# An antibody Fv against a BRCT domain-containing protein from Limosilactobacillus fermentum

Target sequence: MKRTGLQLLAFSNEIVLFTGTLTGYTRSEAQQLVLTAGGRVLNYCSSTVTLLVVGVIDKGLFEPPTTHKLTWALTHEIKLIGEAEFKQLIQNS

Starting Fv, with each chain numbered sequentially: VH: EVQLVESGGGLVKPGGSLRLSCAASGFTISKFDMHWVRQAPGKGLEWVSSISDGVSVPYYADSVKGRFTISRDNSGNSLFLQMNSLRVEDTAVYYCARSPLRGPKSSKESRKFNWGQGTLVTVSS VL: QSVLTQTPSASGTPGQRVTISCSGSRSNFENYVVYWFQQFPGAAPQLLIYRNTKRGSGVPARFSGSKSDTSASLAISGLRSEDEAHYYCAAWDFGLGKFVFGGGTKVTVL

This is the structural model for those sequences.
């Protein structure tokens, strides 16, 4: 296994935001895995976010969108990953 | 500058195999999402497979899952598509492509989606 | 497949504005990250728009992309003869982990 940069932990220097539902994790489990892997978590959009983990966003036809996190991240050039990439990062740590 | 050069296309019978290669130059292949996209003669673009930056998670279209394998050789700066159990409907020009760089820092190259010139695969009896 | 639906053609005269639509058949189109590509006959595609609305490097400002929760659009203002090409929307679907292309729109300059 090769070290990447100065950090050994998968989420060192990452401030992670989640949007949507992950199939393999509850939100609490996913957030705890980030913390254990050296990262920090937020539950709102902020200029300090470095990574958005995108699960399934499933809104009812008549519900207003409550998450603007994906749109916000795209316009602010935040790095995005899906659940498979999240899982691989956790497994490699 | 950035170039993607596909090779390995050719004529093959149904049930056969081919291995496509894509030689990358002007960038480090492991830093970008990479894709195979095909286009049958006279038809539109069809996504085949992708491999994510960094951790190299592979993704496949349903039509090729179980038959095709995407891989990346970072030391050789190359992308591959192993195609097994080929069918007539796999006949197409296969393009190698690179997405724009993910994340906050954008250069001119990080905002380009680069394509190779394609390599023709013909599956015919 | 028909995951992304595009009108098959559009036309205009030089100087006009042409708009191409791209709609998904899935209920969670909001998960999609949309791209637009231009393809001239016999050539590989070229990027116009990524991340729903951002122009690729070197792409003229007369090309603009927009996205709602049900569809995406590419607008070509000040249409020029050199804009005659096929245009494809494409999307990454974070829910399924798949890339999909629309069927393409042929733009004709009259």
């Amino acid at each position: 296994m090769k070290r990447t940069g100065l950090q050994l932990l998968a989420f060192s220097n990452e401030i992670v935001l989640f949007t949507g539902t992950l199939t393999g994790y509850t939100r609490s489990e996913a957030q705890q895995l980030v913390l254990t892997a050296g990262g920090r978590v937020l539950n709102y959009c902020s200029s300090t976010v470095t990574l958005l983990v995108v699960g399934v966003i499933d809104k009812g036809l008549f519900e207003p969108p409550t998450t603007h996190k994906l749109t916000w991240a795209l316009t602010h050039e935040i790095k995005l990953i899906g659940e498979a990439e999240f899982k691989q990062l956790i497994q490699n740590s | 500058e950035v170039q993607l050069v596909e090779s390995g296309g050719g004529l093959v019978k149904p049930g056969g195999s081919l291995r496509l290669s894509c030689a990358a130059s002007g960038f480090t292949i492991s830093k970008f999402d990479m894709h195979w996209v095909r286009q049958a003669p006279g038809k539109g673009l069809e996504w085949v497979s992708s491999i994510s930056d960094g951790v190299s998670v592979p993704y496949y279209a349903d039509s090729v899952k179980g038959r095709f394998t995407i891989s990346r050789d970072n030391s050789g700066n190359s992308l591959f598509l192993q195609m097994n159990s080929l069918r007539v409907e796999d006949t197409a020009v296969y393009y190698c492509a690179r997405s724009p760089l993910r994340g906050p820092k954008s250069s001119k190259e990080s905002r380009k989606f680069n394509w190779g010139q394609g390599t023709l695969v013909t599956v015919s009896s | 497949q028909s995951v992304l639906t595009q009108t098959p053609s559009a036309s205009g005269t030089p100087g006009q504005r042409v708009t191409i639509s791209c709609s998904g058949s899935r209920s969670n189109f909001e998960n999609y990250v949309v791209y637009w590509f231009q393809q001239f006959p016999g050539a590989a595609p070229q990027l116009l728009i990524y991340r729903n609305t951002k122009r690729g490097s070197g792409v003229p400002a007369r090309f603009s992309g927009s996205k709602s929760d049900t569809s995406a659009s590419l607008a070509i203002s000040g249409l020029r003869s050199e804009d005659e090409a096929h245009y494809y929307c494409a999307a990454w679907d974070f829910g399924l982990g798949k890339f999909v292309f629309g069927g393409g729109t042929k733009v004709t300059v009259l």

Every structure and binding outcome here comes from prediction rather than from experiment.

## Light-chain CDR-L1 and the heavy-chain loops

What does light-chain N31K, in CDR-L1, do to the starting design?

Prediction: The modelled interaction gets much weaker. Asn31 rests against target Ile57 and hydrogen-bonds to its backbone, whereas the lysine variant finds no reliable binding pose. A short amide probably suits this target loop better than a long, charged side chain. The starting design remains the incumbent, the best so far.

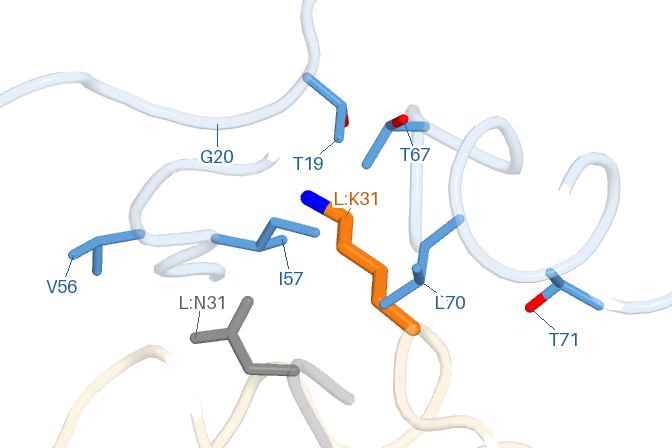
Light-chain N31K is laid onto the earlier pose near target Val56, Ile57 and Thr67, with the old side chain gray, the new one orange and target residues blue. The close-ups each come from a single predicted structure, whose polar contacts are dashed; the description keeps to bonds found in a majority of the models.

How does heavy-chain S106R, in CDR-H3, compare?

Prediction: The modelled interaction holds about level. Ser106 only grazes target Glu77, and arginine, despite its complementary charge, makes no lasting contact. Light-chain Glu30 and Asn31 gain contacts along the target loop from Gly55 to Ile57, without a net benefit. The swap is not kept.

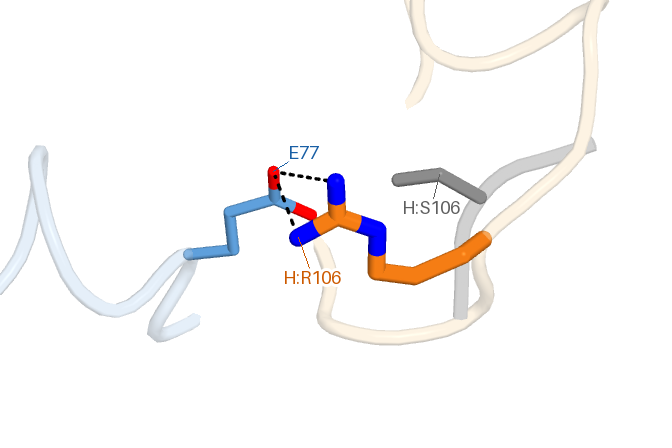
Heavy-chain S106R is shown with target Glu77.

What happens with heavy-chain Y59I, in CDR-H2?

Prediction: This variant has a far weaker modelled interaction. Tyr59 lies against Ala84 on a target helix, and with isoleucine no dependable pose emerges. Both side chains can pack against a methyl group, but the shorter, branched one may lack the reach and flat face of the ring. Tyrosine stays.

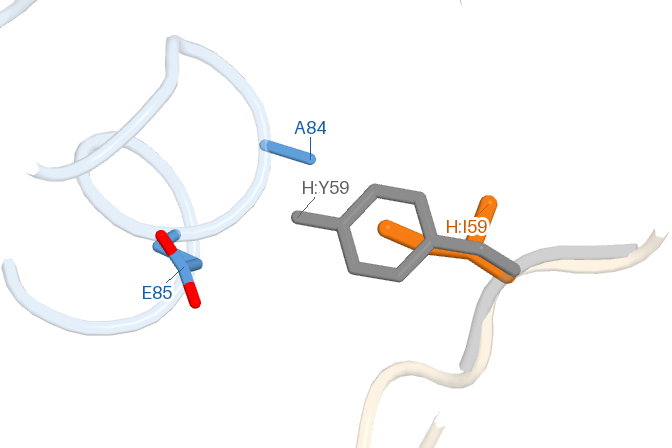
Heavy-chain Y59I is laid onto the earlier pose beside target Ala84 and Glu85.

And one position earlier in that loop, what does heavy-chain P58T bring?

Prediction: The modelled interaction gets stronger. Neither proline nor threonine touches the target consistently, and neighboring heavy-chain Tyr59 even loses its packing on target Ala84, so the contacts do not explain the gain. Proline restricts the backbone, and replacing it may let CDR-H2 settle differently. This variant becomes the incumbent.

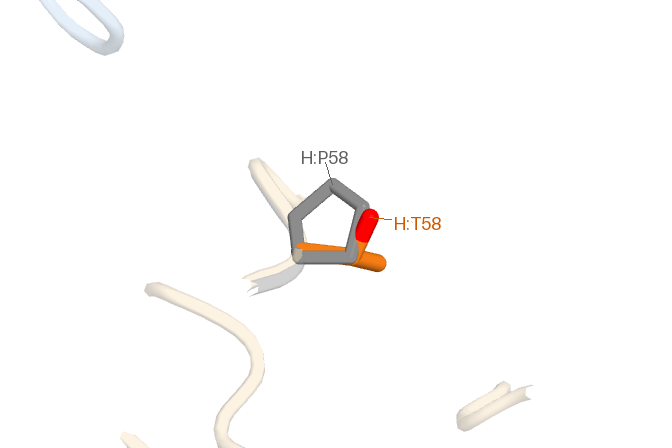
Heavy-chain P58T is shown with no target residue close enough to draw.

## Around target Glu77 and Glu85

With heavy-chain Thr58 in place, what follows from light-chain R51S, in CDR-L2?

Prediction: The swap strengthens the modelled interaction. Arg51 hydrogen-bonds to the backbone of target Ala73 and Ile78 and packs against target Leu74 and Glu77. Serine retains only the Leu74 contact, but CDR-H3 now engages target Glu77: heavy-chain Lys105 packs against it and offers a backbone hydrogen bond, while heavy-chain Arg111 forms a salt bridge.

The small side chain seems to make room for these partners, so a residue's own contacts can be a poor guide to its value. The new incumbent carries both P58T and R51S.

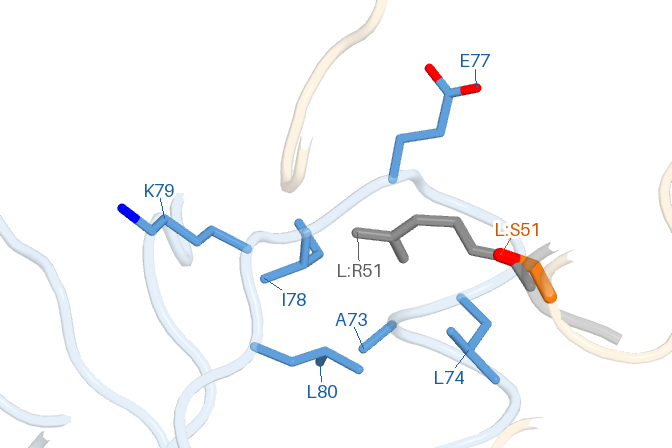
Light-chain R51S is shown with target Ala73, Leu74, Glu77 and Ile78.

Where does heavy-chain R102D, in CDR-H3, leave the design?

Prediction: The modelled interaction weakens sharply. Arg102 packs along target Lys79, hydrogen-bonds to the backbone of target Leu80 and forms a salt bridge with target Glu85. The aspartate variant has no convincing pose. Aspartate is short, cannot donate that hydrogen bond and carries the same charge as Glu85, any of which could contribute. The incumbent stands.

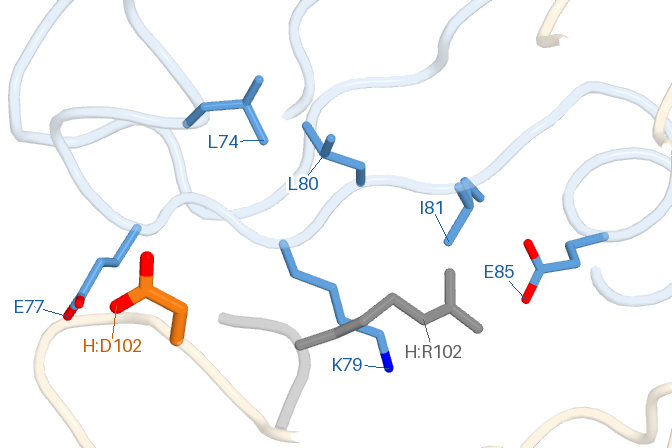
Heavy-chain R102D is laid onto the earlier pose near target Lys79, Leu80 and Glu85.

Back in CDR-H2, how does heavy-chain Y59R fare?

Prediction: Here the modelled interaction is much weaker. In the incumbent, Tyr59 once again packs on target Ala84. Arginine trades that for a salt bridge with target Glu85, and heavy-chain Asp33 no longer sits close to that like charge. Both changes sound helpful, yet taken with the isoleucine result, the loss suggests that the aromatic ring matters more. The swap is dropped.

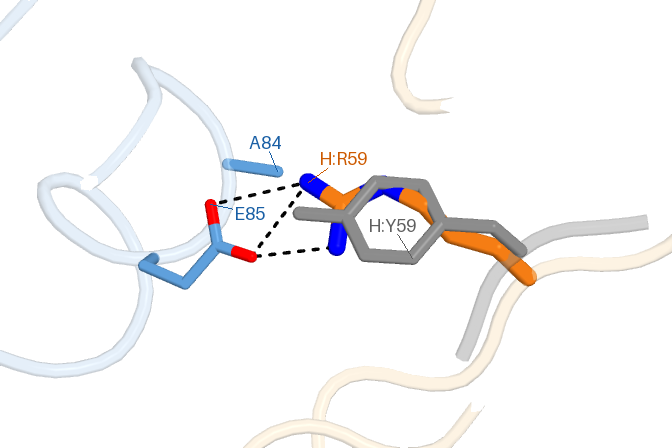
Heavy-chain Y59R is shown with target Ala84 and Glu85.

What about light-chain Y50R, in the framework next to CDR-L2?

Prediction: There is little change in the modelled interaction. Tyr50 just brushes target Glu77, and arginine makes a salt bridge with it. However, heavy-chain Arg111 loses its own bridge to Glu77, heavy-chain Lys105 loses its hydrogen bond, and heavy-chain Val55 comes off target Glu85. The new pairing appears to replace existing ones rather than add to them, and the incumbent is retained.

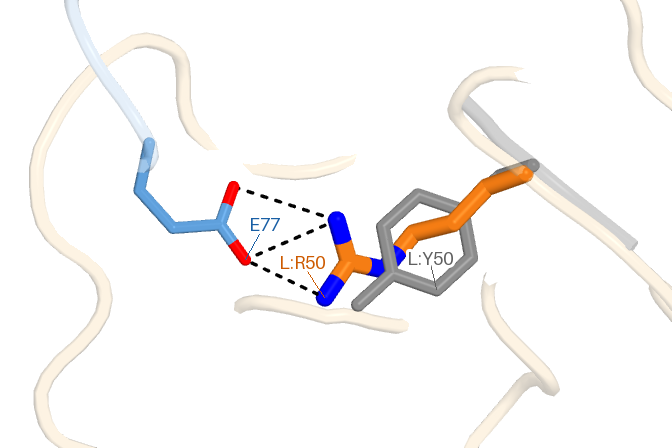
Light-chain Y50R is shown with target Glu77.

What if the same position takes the opposite charge, with light-chain Y50E?

Prediction: A large drop in the modelled interaction follows. Glutamate makes no steady contact where tyrosine grazed target Glu77. In CDR-H3, heavy-chain Gly103 gains a backbone hydrogen bond to Glu77 as Lys105 loses one, and heavy-chain Arg102 loses its bonds to target Leu80 and Glu85. An acid near Glu77 may be repelled, disturbing the neighboring loop. Tyr50 is kept.

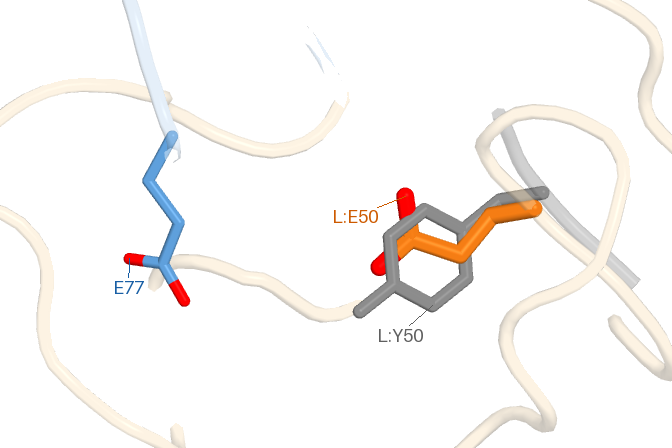
Light-chain Y50E is shown with target Glu77.

How does the design respond to heavy-chain S52L, in CDR-H2?

Prediction: The modelled interaction becomes far weaker. Ser52 sits against target Glu85, whereas leucine turns up against target Leu74, on another helix. Heavy-chain Asp33 and Val55 also leave Glu85, and heavy-chain Lys105 loses its hydrogen bond to target Glu77. A bulky, nonpolar group probably cannot fit where serine meets the acid, so the binder sits differently. The incumbent is unchanged.

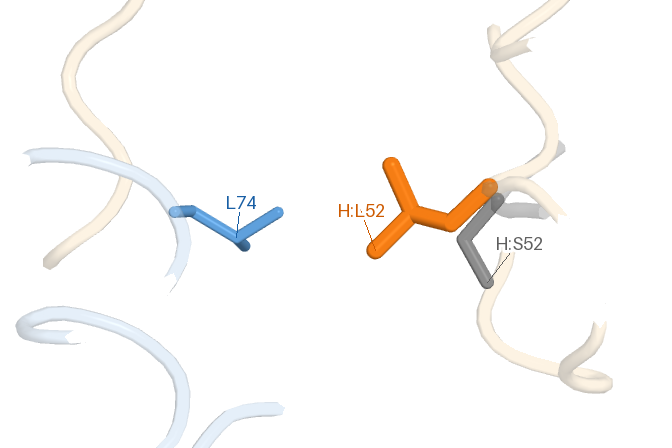
Heavy-chain S52L is shown near target Leu74, with the old binder laid onto the new pose.

Returning to CDR-L2, what is the effect of light-chain S51K?

Prediction: It weakens the modelled interaction greatly. Lysine preserves serine's packing on target Leu74 and adds a salt bridge to target Glu77. Yet heavy-chain Lys105 and Arg111 lose their bonds to Glu77, and light-chain Lys54 loses a hydrogen bond to the backbone of target Thr75. Like the original arginine, a long side chain here seems to crowd out other partners. Serine remains.

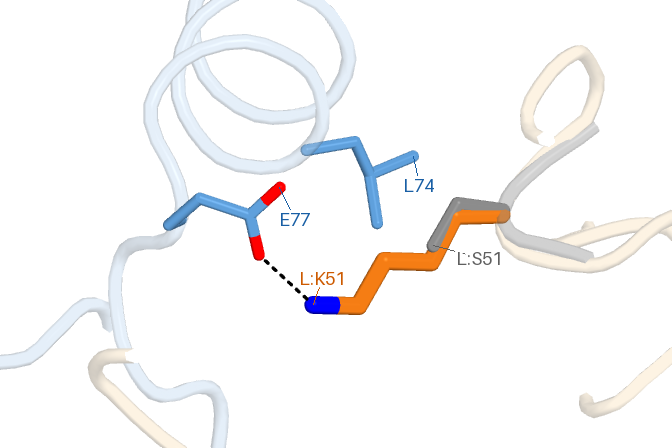
Light-chain S51K is shown with target Leu74 and Glu77.

## The CDR3 loops and the light-chain face

What comes of light-chain F94G, in CDR-L3?

Prediction: The result is a much weaker modelled interaction. Phe94 covers a nonpolar patch formed by target Val54, Leu80 and Ile81, all in strands, and the adjoining Gly82. Glycine only skims Val54 and Gly82. The pose shifts, light-chain Asn31 loses its hydrogen bond to target Ile57, and heavy-chain Val55 leaves target Glu85. The ring likely anchors the whole Fv, and the incumbent keeps it.

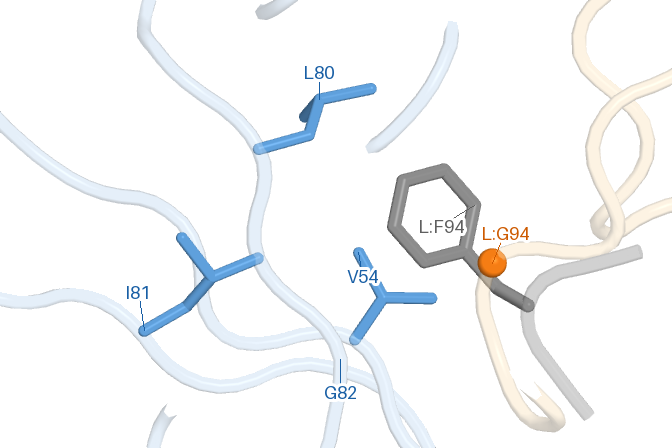
Light-chain F94G is shown with target Val54, Leu80, Ile81 and Gly82.

What does heavy-chain R111S, in CDR-H3, do?

Prediction: The modelled interaction stays much the same. Serine gives up arginine's salt bridge to target Glu77 and makes no regular contact of its own, and heavy-chain Lys105 lets go of Glu77 too. These contacts therefore look dispensable, which cautions against crediting them alone for the gain from light-chain R51S. The swap is not carried forward.

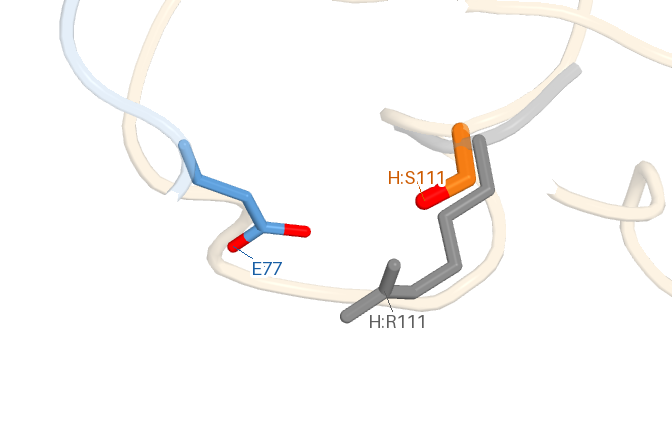
Heavy-chain R111S is shown with target Glu77.

And elsewhere in that loop, what about heavy-chain R102G?

Prediction: The modelled interaction falls off steeply. Arginine's contacts with target Lys79, Leu80 and Glu85 give way to a faint touch on target Glu77. Heavy-chain Gly103 gains a backbone hydrogen bond to Glu77, but heavy-chain Lys105 leaves that residue and light-chain Ser51 leaves target Leu74. Glycine brings no negative charge, so the shared outcome with aspartate points to the loss of arginine itself. Arg102 stays.

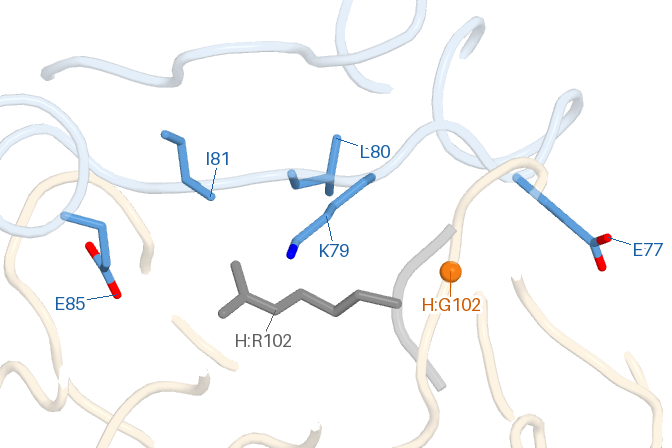
Heavy-chain R102G is shown with target Glu77, Lys79, Leu80 and Glu85.

How does light-chain S51F compare with the incumbent?

Prediction: Its modelled interaction is far weaker. Serine packs on target Leu74, a plausible partner for a nonpolar ring, but the phenylalanine variant yields no trustworthy pose. Arginine, lysine and phenylalanine all trail serine here, which suggests that space is the constraint, whatever the charge. The swap is set aside.

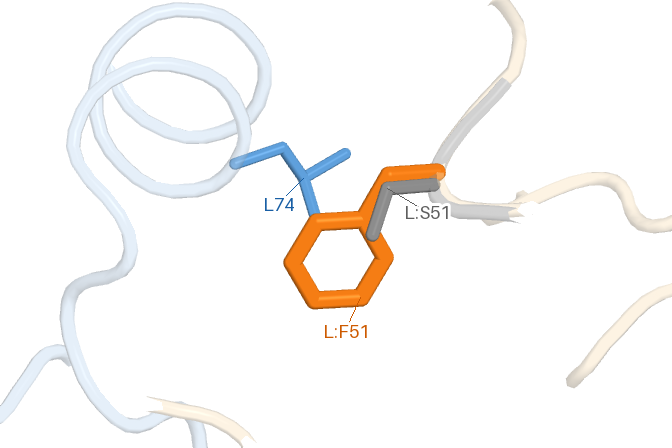
Light-chain S51F is laid onto the earlier pose beside target Leu74.

What happens in CDR-L1 with light-chain R26F?

Prediction: The modelled interaction gets weaker. Neither side chain has a steady target contact, yet three other residues lose one: heavy-chain Arg111 with target Glu77, light-chain Ser51 with target Leu74, and light-chain Phe94 with target Gly82. The effect appears indirect, and the contacts do not reveal how it arises. The incumbent holds.

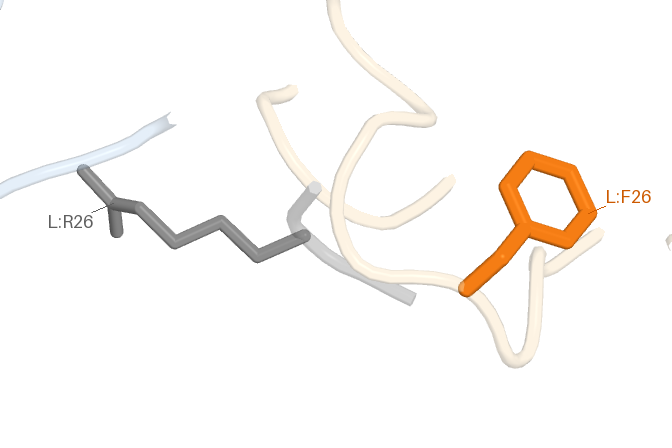
Light-chain R26F is shown with the old binder laid onto the new pose and no target residue close enough to draw.

Back in the framework, what does light-chain Y50K give?

Prediction: This swap weakens the modelled interaction. Lysine loses tyrosine's light touch on target Glu77 and forms no salt bridge, while heavy-chain Lys105 loses both its packing and its hydrogen bond there. All three replacements at this position disturb CDR-H3 contacts, and arginine may break even because it alone supplies a bridge in return. Tyrosine is retained.

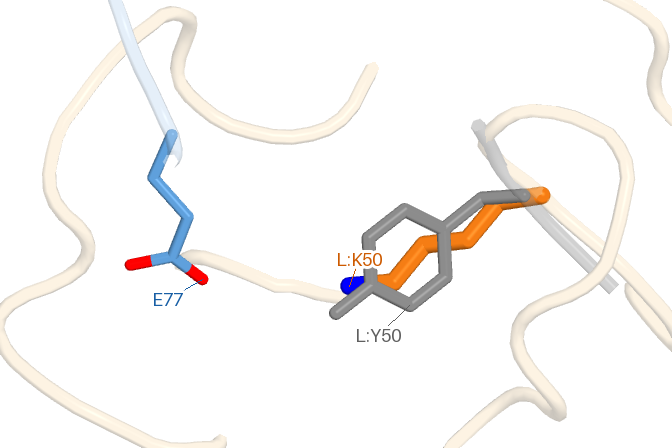
Light-chain Y50K is shown with target Glu77.

## The whole interface

The best design overall carries heavy-chain P58T and light-chain R51S. Its modelled interaction is much stronger than that of the starting Fv, though the interface is predicted with only moderate confidence.

Final sequence: VH: EVQLVESGGGLVKPGGSLRLSCAASGFTISKFDMHWVRQAPGKGLEWVSSISDGVSVTYYADSVKGRFTISRDNSGNSLFLQMNSLRVEDTAVYYCARSPLRGPKSSKESRKFNWGQGTLVTVSS VL: QSVLTQTPSASGTPGQRVTISCSGSRSNFENYVVYWFQQFPGAAPQLLIYSNTKRGSGVPARFSGSKSDTSASLAISGLRSEDEAHYYCAAWDFGLGKFVFGGGTKVTVL

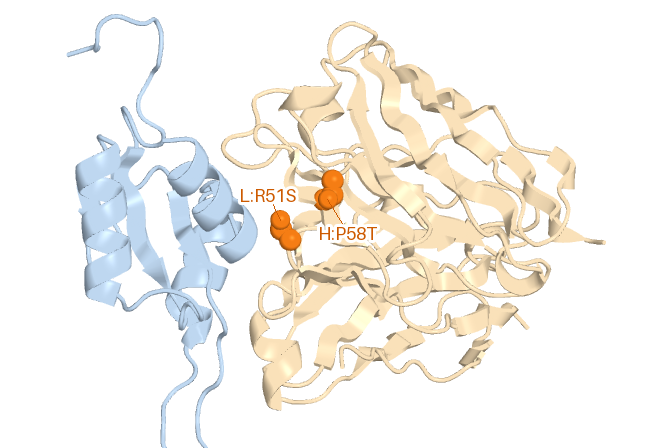
The final complex is shown with the target pale blue, the binder pale orange and the side chains that differ from the start as orange spheres.

So what does this target want from a binder? The predictions favor an aromatic ring at light-chain 94, over target Val54, Leu80, Ile81 and Gly82, and an arginine at heavy-chain 102, reaching the target's Leu80 backbone and Glu85. They also favor tyrosine at heavy-chain 59, against target Ala84, and asparagine at light-chain 31, beside the backbone of target Ile57.

Small side chains are preferred at light-chain 51, next to target Leu74, and at heavy-chain 52, next to target Glu85. Threonine does better than proline at heavy-chain 58, apparently without touching the target. The packing of heavy-chain Val55 and Val57 on the helix bearing target Glu85 persists in the final design, as do the salt bridges from heavy-chain Asp53 to target Lys79 and from light-chain Lys54 to target Glu77, but none is tested directly.

The predictions argue against bulk at the two serine positions, against acids at heavy-chain 102 or light-chain 50, and against stripping the large anchoring side chains down to glycine. They also give no reward for chasing target Glu77 and Glu85 with extra positive charge, since each such swap leaves the modelled interaction level or weaker, even when a salt bridge forms.